# Learning What a DUF192 Protein Wants from a Nanobody

The target is a DUF192 domain-containing protein from an unclassified Candidatus Hadarchaeia archaeon: MRLVNLTTGKLLASEVELADTFWRRFRGLMLRGKFQQGKALLFKFPKPGRRSVHMWFVRFSIDLVYLDSSFRVVELRAQLKPWRFYRPRATVSYLIELPAGTISRVRVEVGHEISLEGKR

The starting binder is a nanobody, numbered sequentially along its chain: QVQLQESGGGLVQAGGSLRLSCTTSGLTKRPDIFSWFRQAPGEEREFVGAIDVRLGITDYADSVKGRFTISRDNAKNTFYLQMNSLKTEDTAVYYCAAIVLDIGDDDGFGAYWGQGTQVTVSS

Modelled complex:
Amino acid sequence: MRLVNLTTGKLLASEVELADTFWRRFRGLMLRGKFQQGKALLFKFPKPGRRSVHMWFVRFSIDLVYLDSSFRVVELRAQLKPWRFYRPRATVSYLIELPAGTISRVRVEVGHEISLEGKR
Amino acid sequence: QVQLQESGGGLVQAGGSLRLSCTTSGLTKRPDIFSWFRQAPGEEREFVGAIDVRLGITDYADSVKGRFTISRDNAKNTFYLQMNSLKTEDTAVYYCAAIVLDIGDDDGFGAYWGQGTQVTVSS
């Protein structure tokens, strides 16, 4: 599976892991040794809401891309550090966690439309 | 209402030991993650250690590895930080923190903090 910015045509990630259960969403990237460029963790929430992120047991910084139900970017947080907590201002239906620096490198902006593509 | 209360701080000589306690109240269920942080004057709050309560997995800052141990007593809703071989650099206000999941609503989990307890290590 791939995440593509349809607004710009640029690739966000070539390998996407889904976090579609309560426990997968809570655990996220905890206890992982690294988060390689080209990877993403995609959270699908059961209903729209302000979806907080914790960085406990996450040993590297990450970027956050929050999406509405139409897969449109509504909020961004770059360079969220280990052992930090972030609560978004927007109501969201999805969250993409990406390696730190991806937002800047790919130029993700609020209002961009994202697509999940592929057969995996 | 959720409250965390630290105790056990004080003055200790370098090389000595202290045990900090953090008692939780007002929780509808046990914390999922529990941690200790510290802050020296003029510095940012620093991670000390954490435990994943369900799995028992722990992690510690490099500066305290081998000297500090987190433990818990479920019967008393209490978490501990055992601090051995204390150094003057360990002087700080120590804070406990808990993450608690609210089943059925991701926006309902919270990070809760205690008020802090002073630890002073003299040479």
């Amino acid at each position: 599976m791939r995440l593509v910015n349809l607004t710009t045509g640029k690739l966000l990630a070539s390998e996407v892991e889904l976090a579609d259960t309560f426990w997968r969403r809570f655990r996220g990237l905890m206890l992982r040794g690294k988060f390689q460029q080209g990877k993403a963790l995609l959270f699908k929430f059961p209903k729209p809401g302000r979806r907080s992120v914790h960085m406990w047991f996450v040993r590297f910084s990450i970027d956050l891309v929050y999406l509405d139900s139409s897969f449109r970017v509504v909020e961004l947080r770059a360079q969220l550090k280990p052992w930090r907590f972030y609560r978004p201002r927007a109501t969201v239906s999805y969250l993409i966690e990406l390696p730190a620096g991806t937002i800047s490198r790919v130029r993700v902006e609020v209002g961009h439309e994202i697509s999940l593509e592929g057969k995996r | 209402q959720v409250q965390l209360q630290e105790s056990g701080g004080g003055l200790v000589q370098a090389g000595g030991s202290l045990r900090l306690s953090c008692t939780t109240s007002g929780l509808t269920k046990r914390p999922d993650i529990f941690s200790w942080f510290r802050q020296a004057p003029g510095e940012e709050r620093e991670f000390v250690g954490a435990i994943d309560v369900r799995l028992g997995i722990t992690d510690y800052a490099d500066s305290v590895k081998g000297r500090f141990t987190i433990s818990r007593d479920n019967a008393k809703n209490t978490f501990y930080l055992q601090m051995n071989s204390l150094k003057t650099e360990d002087t700080a206000v120590y804070y406990c923190a808990a993450i608690v999941l609210d089943i059925g609503d991701d926006d309902g989990f919270g990070a809760y903090w205690g008020q802090g307890t002073q630890v002073t290590v003299s040479s």

Every structure and binding effect described here comes from computation; none has been measured in a laboratory.

## L101N and F109H

Is binding lost with L101N and F109H, two edits in the binder's CDR3 loop? Yes, the model predicts a large decline, so the parent stays as it is. In the parent, Leu101 rests against the target's Phe22, Trp23 and Phe26, while Phe109 meets its Ser52, His54 and Phe85. The candidate has no dependable predicted pose, so its new contacts can't be read. Swapping two hydrophobic side chains for polar ones probably suits this greasy surface poorly.

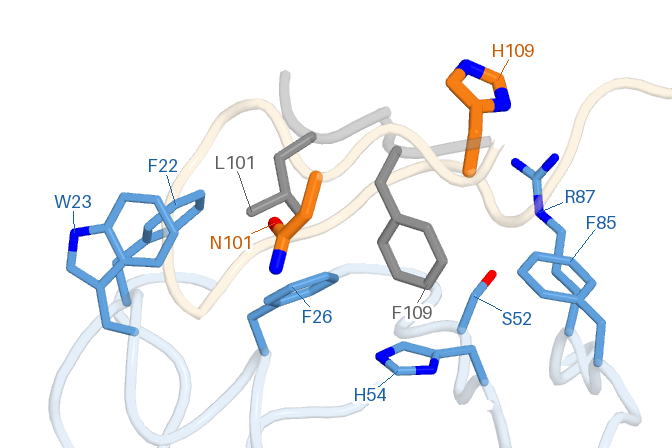
L101N and F109H laid onto the parent's pose, with old side chains gray, new ones orange and target residues, including Phe22, Trp23, Phe26 and Phe85, blue. Each close-up shows one of several predicted models, with close polar atoms joined by dashes; the description keeps to bonds found in a majority of the models.

## L101F and F109I

Would L101F and F109I, at the same two CDR3 positions, be a gain or a loss for binding to the target? A large gain, by prediction, and both edits carry forward into a new parent. Phe101 now lies against the target's Phe26 and His54, and Ile109 keeps Ser52 and Phe85. In CDR2, Arg54 also reaches Phe26 and Ile57 reaches Phe57. Both positions stay hydrophobic, which plausibly helps, but the pair can't be split into separate credits.

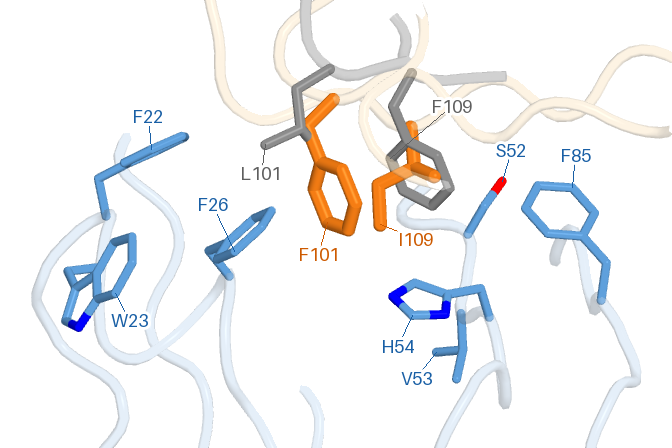
L101F and F109I near the target's Phe26, Ser52, His54 and Phe85.

## D107G

Is binding impaired by D107G, which removes a CDR3 side chain? Yes, the prediction is strongly impaired, and the parent stands. Asp107 touches the target's Phe22 and Pro46 and forms a salt bridge with its Arg25; Gly107 only grazes Arg51. The neighboring Asp106 picks up a salt bridge with Arg87, yet contacts from Ala50, Ile57 and Ile99 disappear. Losing the charge pairing with Arg25 is a likely part of the cost.

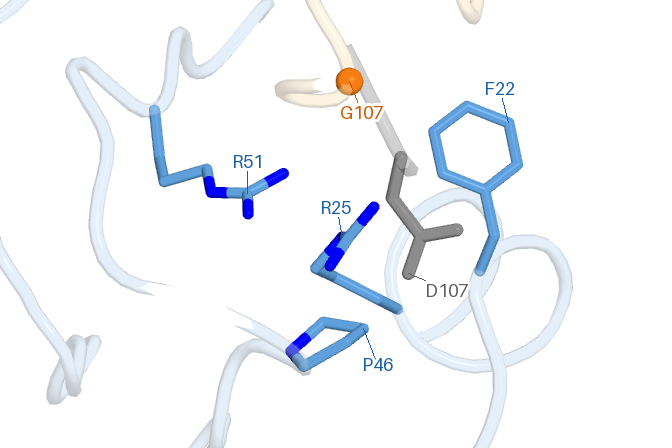
D107G beside the target's Phe22, Arg25, Pro46 and Arg51.

## D106L

If D106L were adopted, would it be worth keeping for binding purposes? Not especially; predicted binding barely changes, and the parent is kept. Asp106, in CDR3, lies against the target's Lys47, whereas Leu106 has no lasting contact with the target. Elsewhere, Asp52 gains a salt bridge with the target's Arg27, while Arg54, Ile57 and Asp107 each lose a contact. These shifts may roughly cancel.

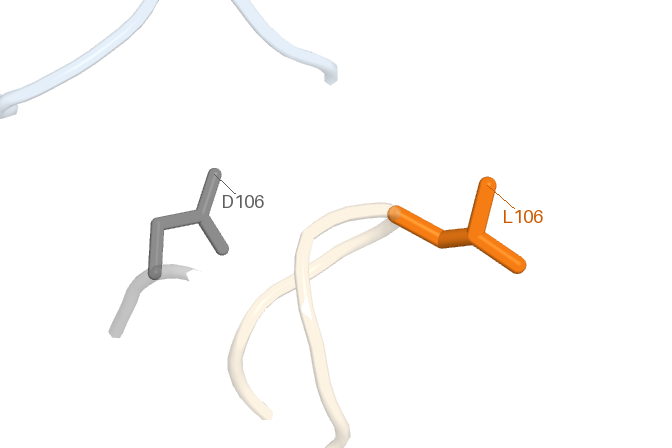
D106L, with the old binder laid onto the new pose and no target residue close enough to be drawn.

## I57L and D59Y

Is binding lost with I57L and D59Y, both in CDR2? Yes, a large loss is predicted, and the parent remains. Ile57 sits against the target's Leu31 and Phe57, and Asp59 against Phe57 and Trp83. With no dependable pose for the candidate, the contacts can't explain the result. Tyr59 is much bulkier than Asp59 and may fit badly, but the edits were made together, so neither can be singled out.

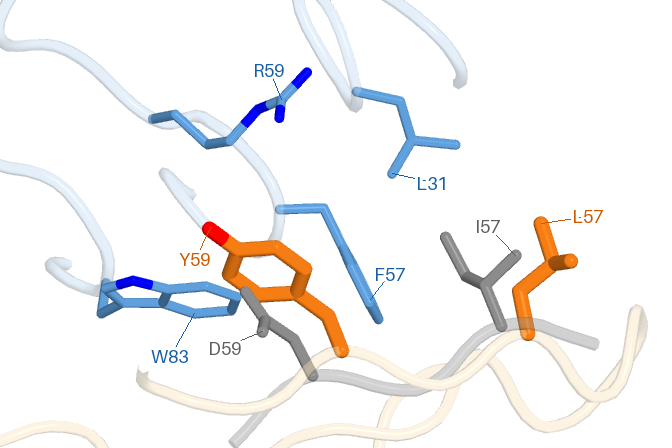
I57L and D59Y near the target's Leu31, Phe57, Arg59 and Trp83.

## I33L and I109Q

Would I33L in CDR1 and I109Q in CDR3 together be a gain or a loss for binding to the target? A loss, the model expects, so neither is carried forward. Leu33 keeps the parent's contacts with the target's Trp56 and Phe57 and adds His54. Gln109, however, loses hold of Ser52 and Phe85. A polar side chain at 109 is the likelier weak point, though the pairing leaves that unproven.

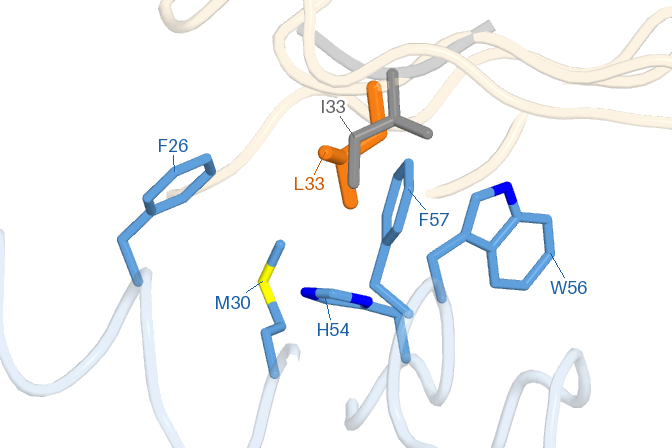
I33L near the target's Phe26, Met30, His54, Trp56 and Phe57.

## D105E and G108D

Is binding impaired by D105E and G108D, two edits in CDR3? Not at all; it is predicted to improve, and both edits join the parent. Asp105 has a salt bridge with the target's Lys47; Glu105 instead makes a hydrogen bond to Lys47 through its own backbone. Gly108 only grazes Arg51, while Asp108 hydrogen-bonds to Ser52, both side chain and backbone, and forms a salt bridge with Arg87. An acid facing this basic patch is a plausible benefit, but the gain belongs to the pair.

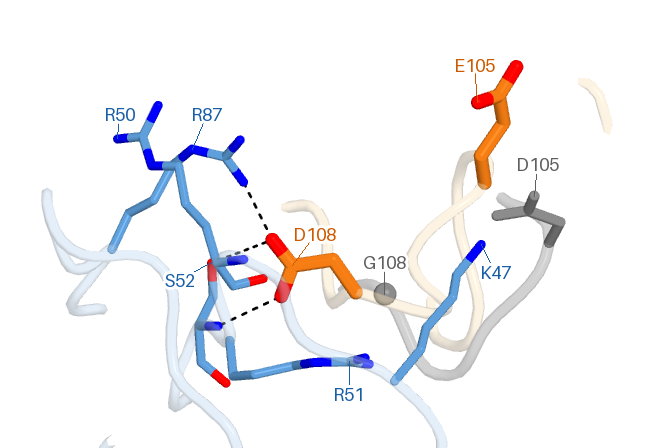
D105E and G108D with the target's Lys47, Arg50, Arg51, Ser52 and Arg87.

## T58V and F101Y

If T58V in CDR2 and F101Y in CDR3 were adopted, would they be worth keeping for binding purposes? Not especially; the prediction is nearly level, and the parent stays. Position 58 only grazes the target's Phe57 before and after. Phe101 lies against Trp23, Phe26 and Arg27, while Tyr101 trades these for contact and a hydrogen bond with His54. The new polar contact may offset the lost hydrophobic ones.

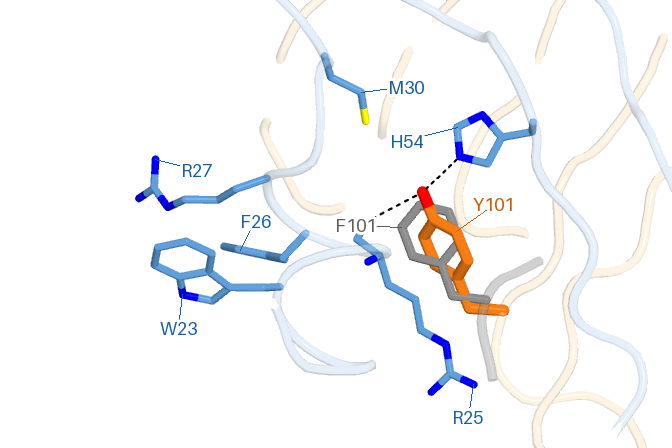
F101Y among the target's Trp23, Phe26, Arg27 and His54.

## F101V and I109T

Is binding lost with F101V and I109T, both in CDR3? It is predicted to weaken, though not to collapse, and the parent is retained. Val101 touches the target's Phe22 and Phe26 but gives up Trp23 and Arg27. Thr109 keeps only Phe85, where Ile109 also met Phe26, Ser52 and His54. Both new side chains are smaller, which probably costs hydrophobic contact; their shares can't be separated here.

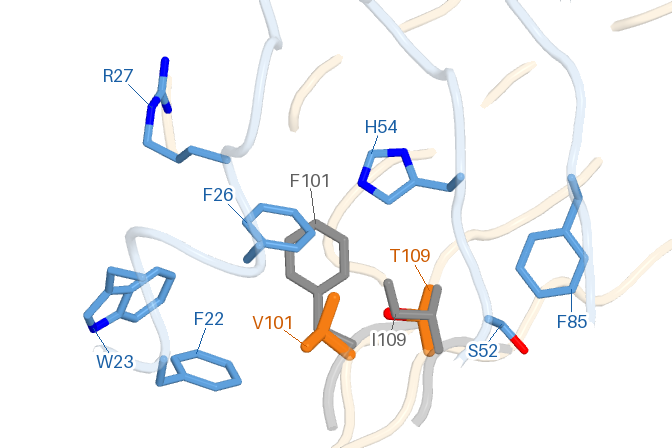
F101V and I109T near the target's Phe22, Trp23, Phe26, His54 and Phe85.

## I109S

Would I109S, alone in CDR3, be a gain or a loss for binding to the target? A large loss, according to the prediction, so Ile109 stays in the parent. Ser109 keeps the target's Phe85 but loses Phe26, Ser52 and His54. The whole pose shifts too, and Glu44 in the framework loses its salt bridge with Arg84. Serine is small and polar, so it likely fills this hydrophobic spot poorly.

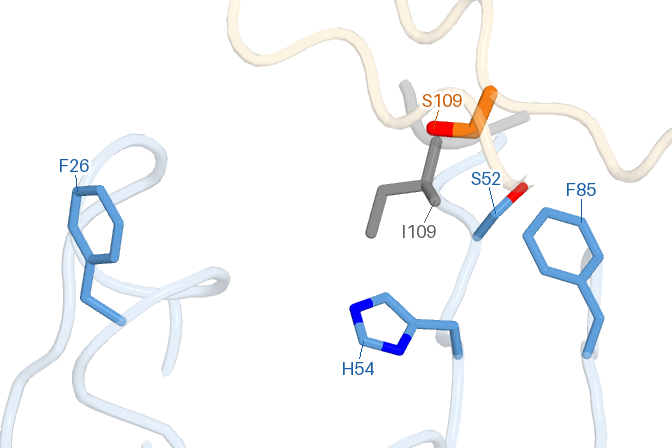
I109S beside the target's Phe26, Ser52, His54 and Phe85.

## L55E and I99M

Is binding impaired by L55E in CDR2 and I99M in CDR3? Yes, severely, in the model's estimate, and the parent is unchanged. Met99 keeps Ile99's contacts with the target's His54 and Trp56. Leu55 lies against Arg27, but Glu55 finds no lasting contact there, despite its opposite charge. That loss may matter, yet the contacts don't fully account for so large a drop.

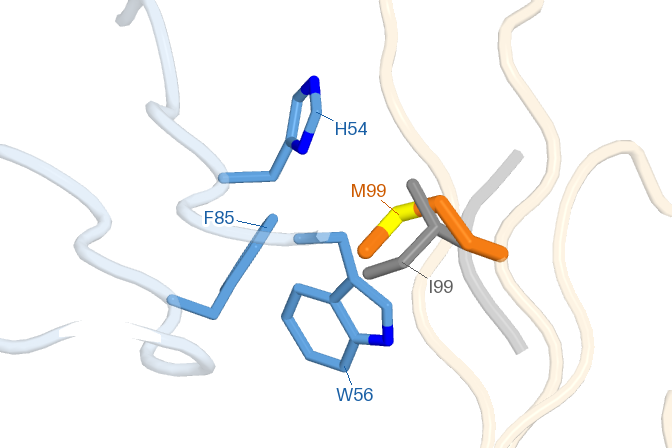
I99M near the target's His54, Trp56 and Phe85.

## I109T

If I109T were adopted by itself, would it be worth keeping for binding purposes? No, predicted binding declines with it, and the parent keeps Ile109. Thr109 holds on to the target's Phe85 and makes a hydrogen bond to Ser52 through its own backbone, but its contacts with Phe26 and His54 go. The smaller, more polar side chain probably gives up more than that hydrogen bond returns.

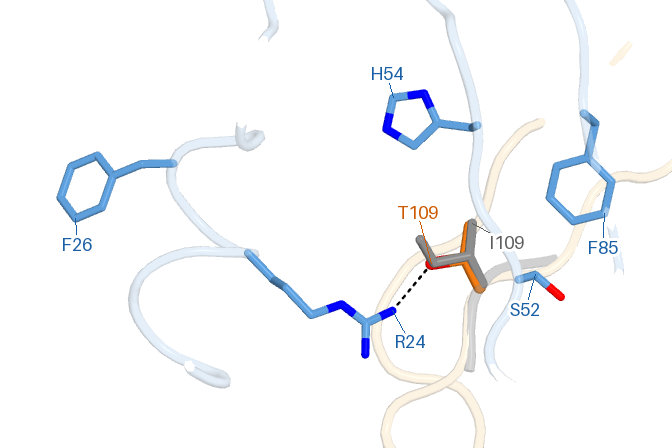
I109T near the target's Arg24, Phe26, Ser52, His54 and Phe85.

## D107G, in the current parent

Is binding lost with D107G, now that Glu105 and Asp108 are in place? No, it is predicted to be gained, and Gly107 enters the parent. In this parent, Asp107 has no salt bridge and only grazes the target's Phe26 and Arg51, as Gly107 does. Asp108 and Ile109 even lose some contacts, so the contacts don't explain the improvement. Relief of negative charge crowded into this loop is one possibility.

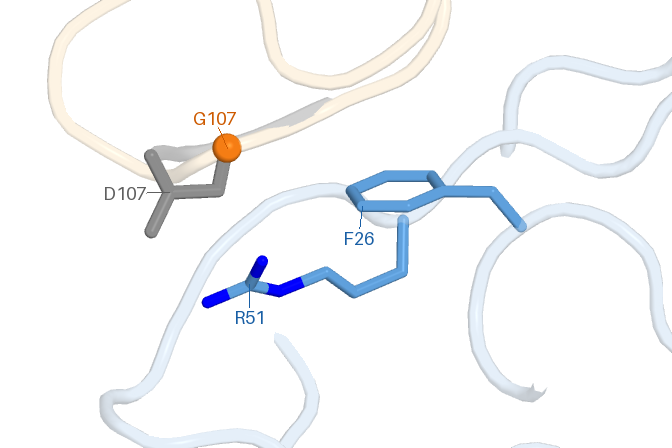
D107G in the current parent, beside the target's Phe26 and Arg51.

## A111R

Would A111R, near the end of CDR3, be a gain or a loss for binding to the target? Neither one; the prediction hardly moves, and the parent stays. Arg111 keeps Ala111's contact with the target's Phe85 and adds Trp56. Asp59 gains a salt bridge with the target's Arg59, while Phe101 loses His54 and the framework's Trp113 loses Trp56. Gains and losses plausibly balance.

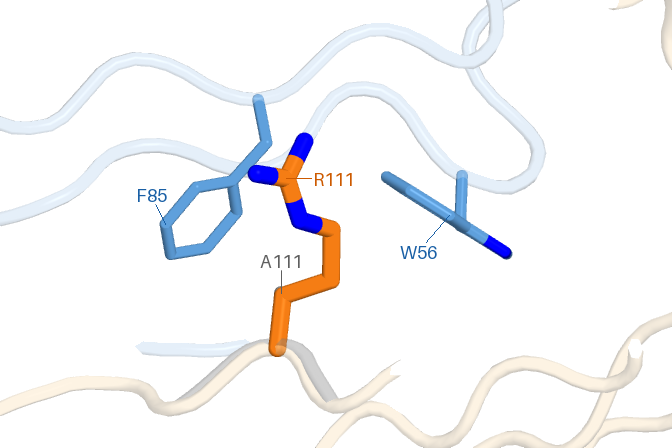
A111R near the target's Trp56 and Phe85.

## D108N and I109L

Is binding impaired by D108N and I109L, neighbors in CDR3? Yes, a large impairment is predicted, and neither edit is kept. Asp108 pairs with the target's Arg87 and hydrogen-bonds to Ser52; Asn108 has just a hydrogen bond to Arg50's backbone. Leu109 keeps Phe26, His54 and Phe85 and adds Ser52 and Val53. Loss of the negative charge at 108 is the more visible cost, though the edits weren't tested apart.

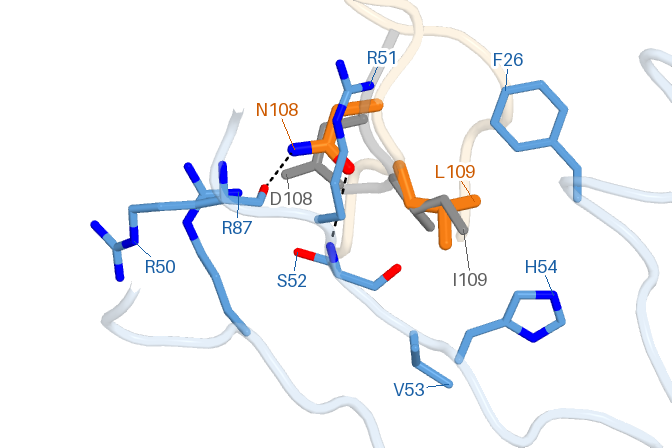
D108N and I109L with the target's Arg50, Ser52, His54, Phe85's neighborhood and Arg87.

## D59R and G107D

If D59R in CDR2 and G107D in CDR3 were adopted, would they be worth keeping for binding purposes? No, binding is expected to decline with them, and the parent holds. Arg59 touches the target's Phe57 and Trp83 just as Asp59 does. Asp107 regains Phe22 and a salt bridge with Arg25, yet Phe101 loses Arg27. A positive charge at 59 may sit poorly on a target this rich in arginine, but the contacts don't settle it.

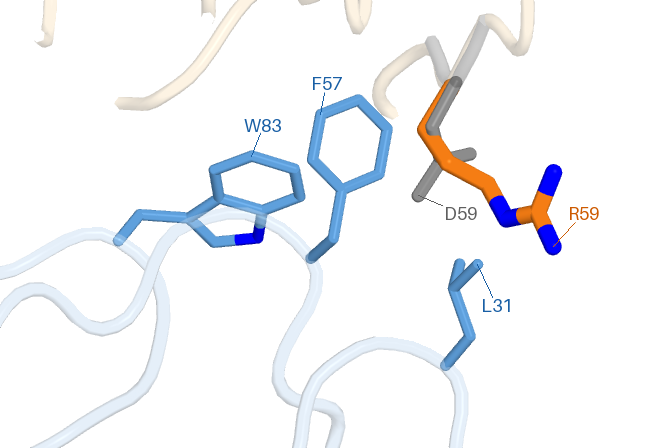
D59R near the target's Leu31, Phe57 and Trp83.

## I33P and D108S

Is binding lost with I33P in CDR1 and D108S in CDR3? Yes, it is predicted to fall sharply, and the parent stays. Pro33 keeps the target's Trp56 and Phe57, swapping Met30 for His54. Ser108 only grazes Arg50 and Arg51, giving up the hydrogen bonds to Ser52 and the salt bridge with Arg87. Losing that charge is a likely contributor, but proline's rigidity in CDR1 could matter as well.

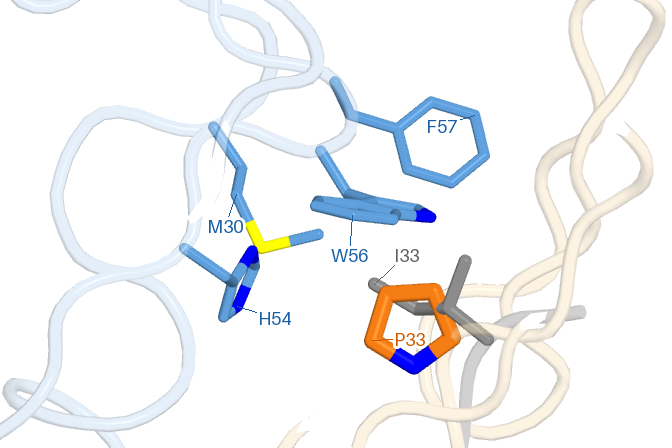
I33P near the target's Met30, His54, Trp56 and Phe57.

## The design that emerges

The last parent is the best design overall, predicted to bind far better than the start. It carries L101F, D105E, D107G, G108D and F109I: QVQLQESGGGLVQAGGSLRLSCTTSGLTKRPDIFSWFRQAPGEEREFVGAIDVRLGITDYADSVKGRFTISRDNAKNTFYLQMNSLKTEDTAVYYCAAIVFDIGEDGDIGAYWGQGTQVTVSS

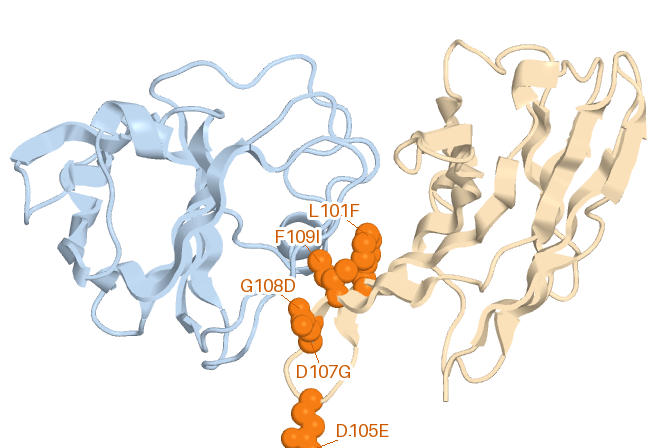
The whole final complex, with the target pale blue, the binder pale orange and the side chains that differ from the start shown as orange spheres.

## What this target wants from a binder

The predictions favor a hydrophobic center ringed by acids. At binder position 101, a large aromatic suits the target's Trp23, Phe26 and His54: Phe does well, and Tyr, tested alongside T58V, comes out level. At 109, Ile is favored. Thr and Ser each weaken predicted binding on their own, and Gln, His and Leu appear only in losing pairs. Leu shows that being hydrophobic may not be enough, although D108N came with it.

Asp108 looks valuable for reaching the target's Ser52 and Arg87. Both replacements without its charge, Asn and Ser, accompany large predicted losses, though always beside another edit. More acid isn't always better, however: at 107, Gly is unfavorable while Asp pairs with the target's Arg25, and favorable once Asp108 is present and that pairing is gone. Positions 106 and 111 tolerate the changes tried.

In CDR1 and CDR2, Ile33, Leu55, Ile57 and Asp59 are best left alone for now, since every edit there belongs to a losing pair, with blame unassigned. Above all, the predictions advise against small or polar side chains at 109, and against giving up the negative charge at 108 without a good reason.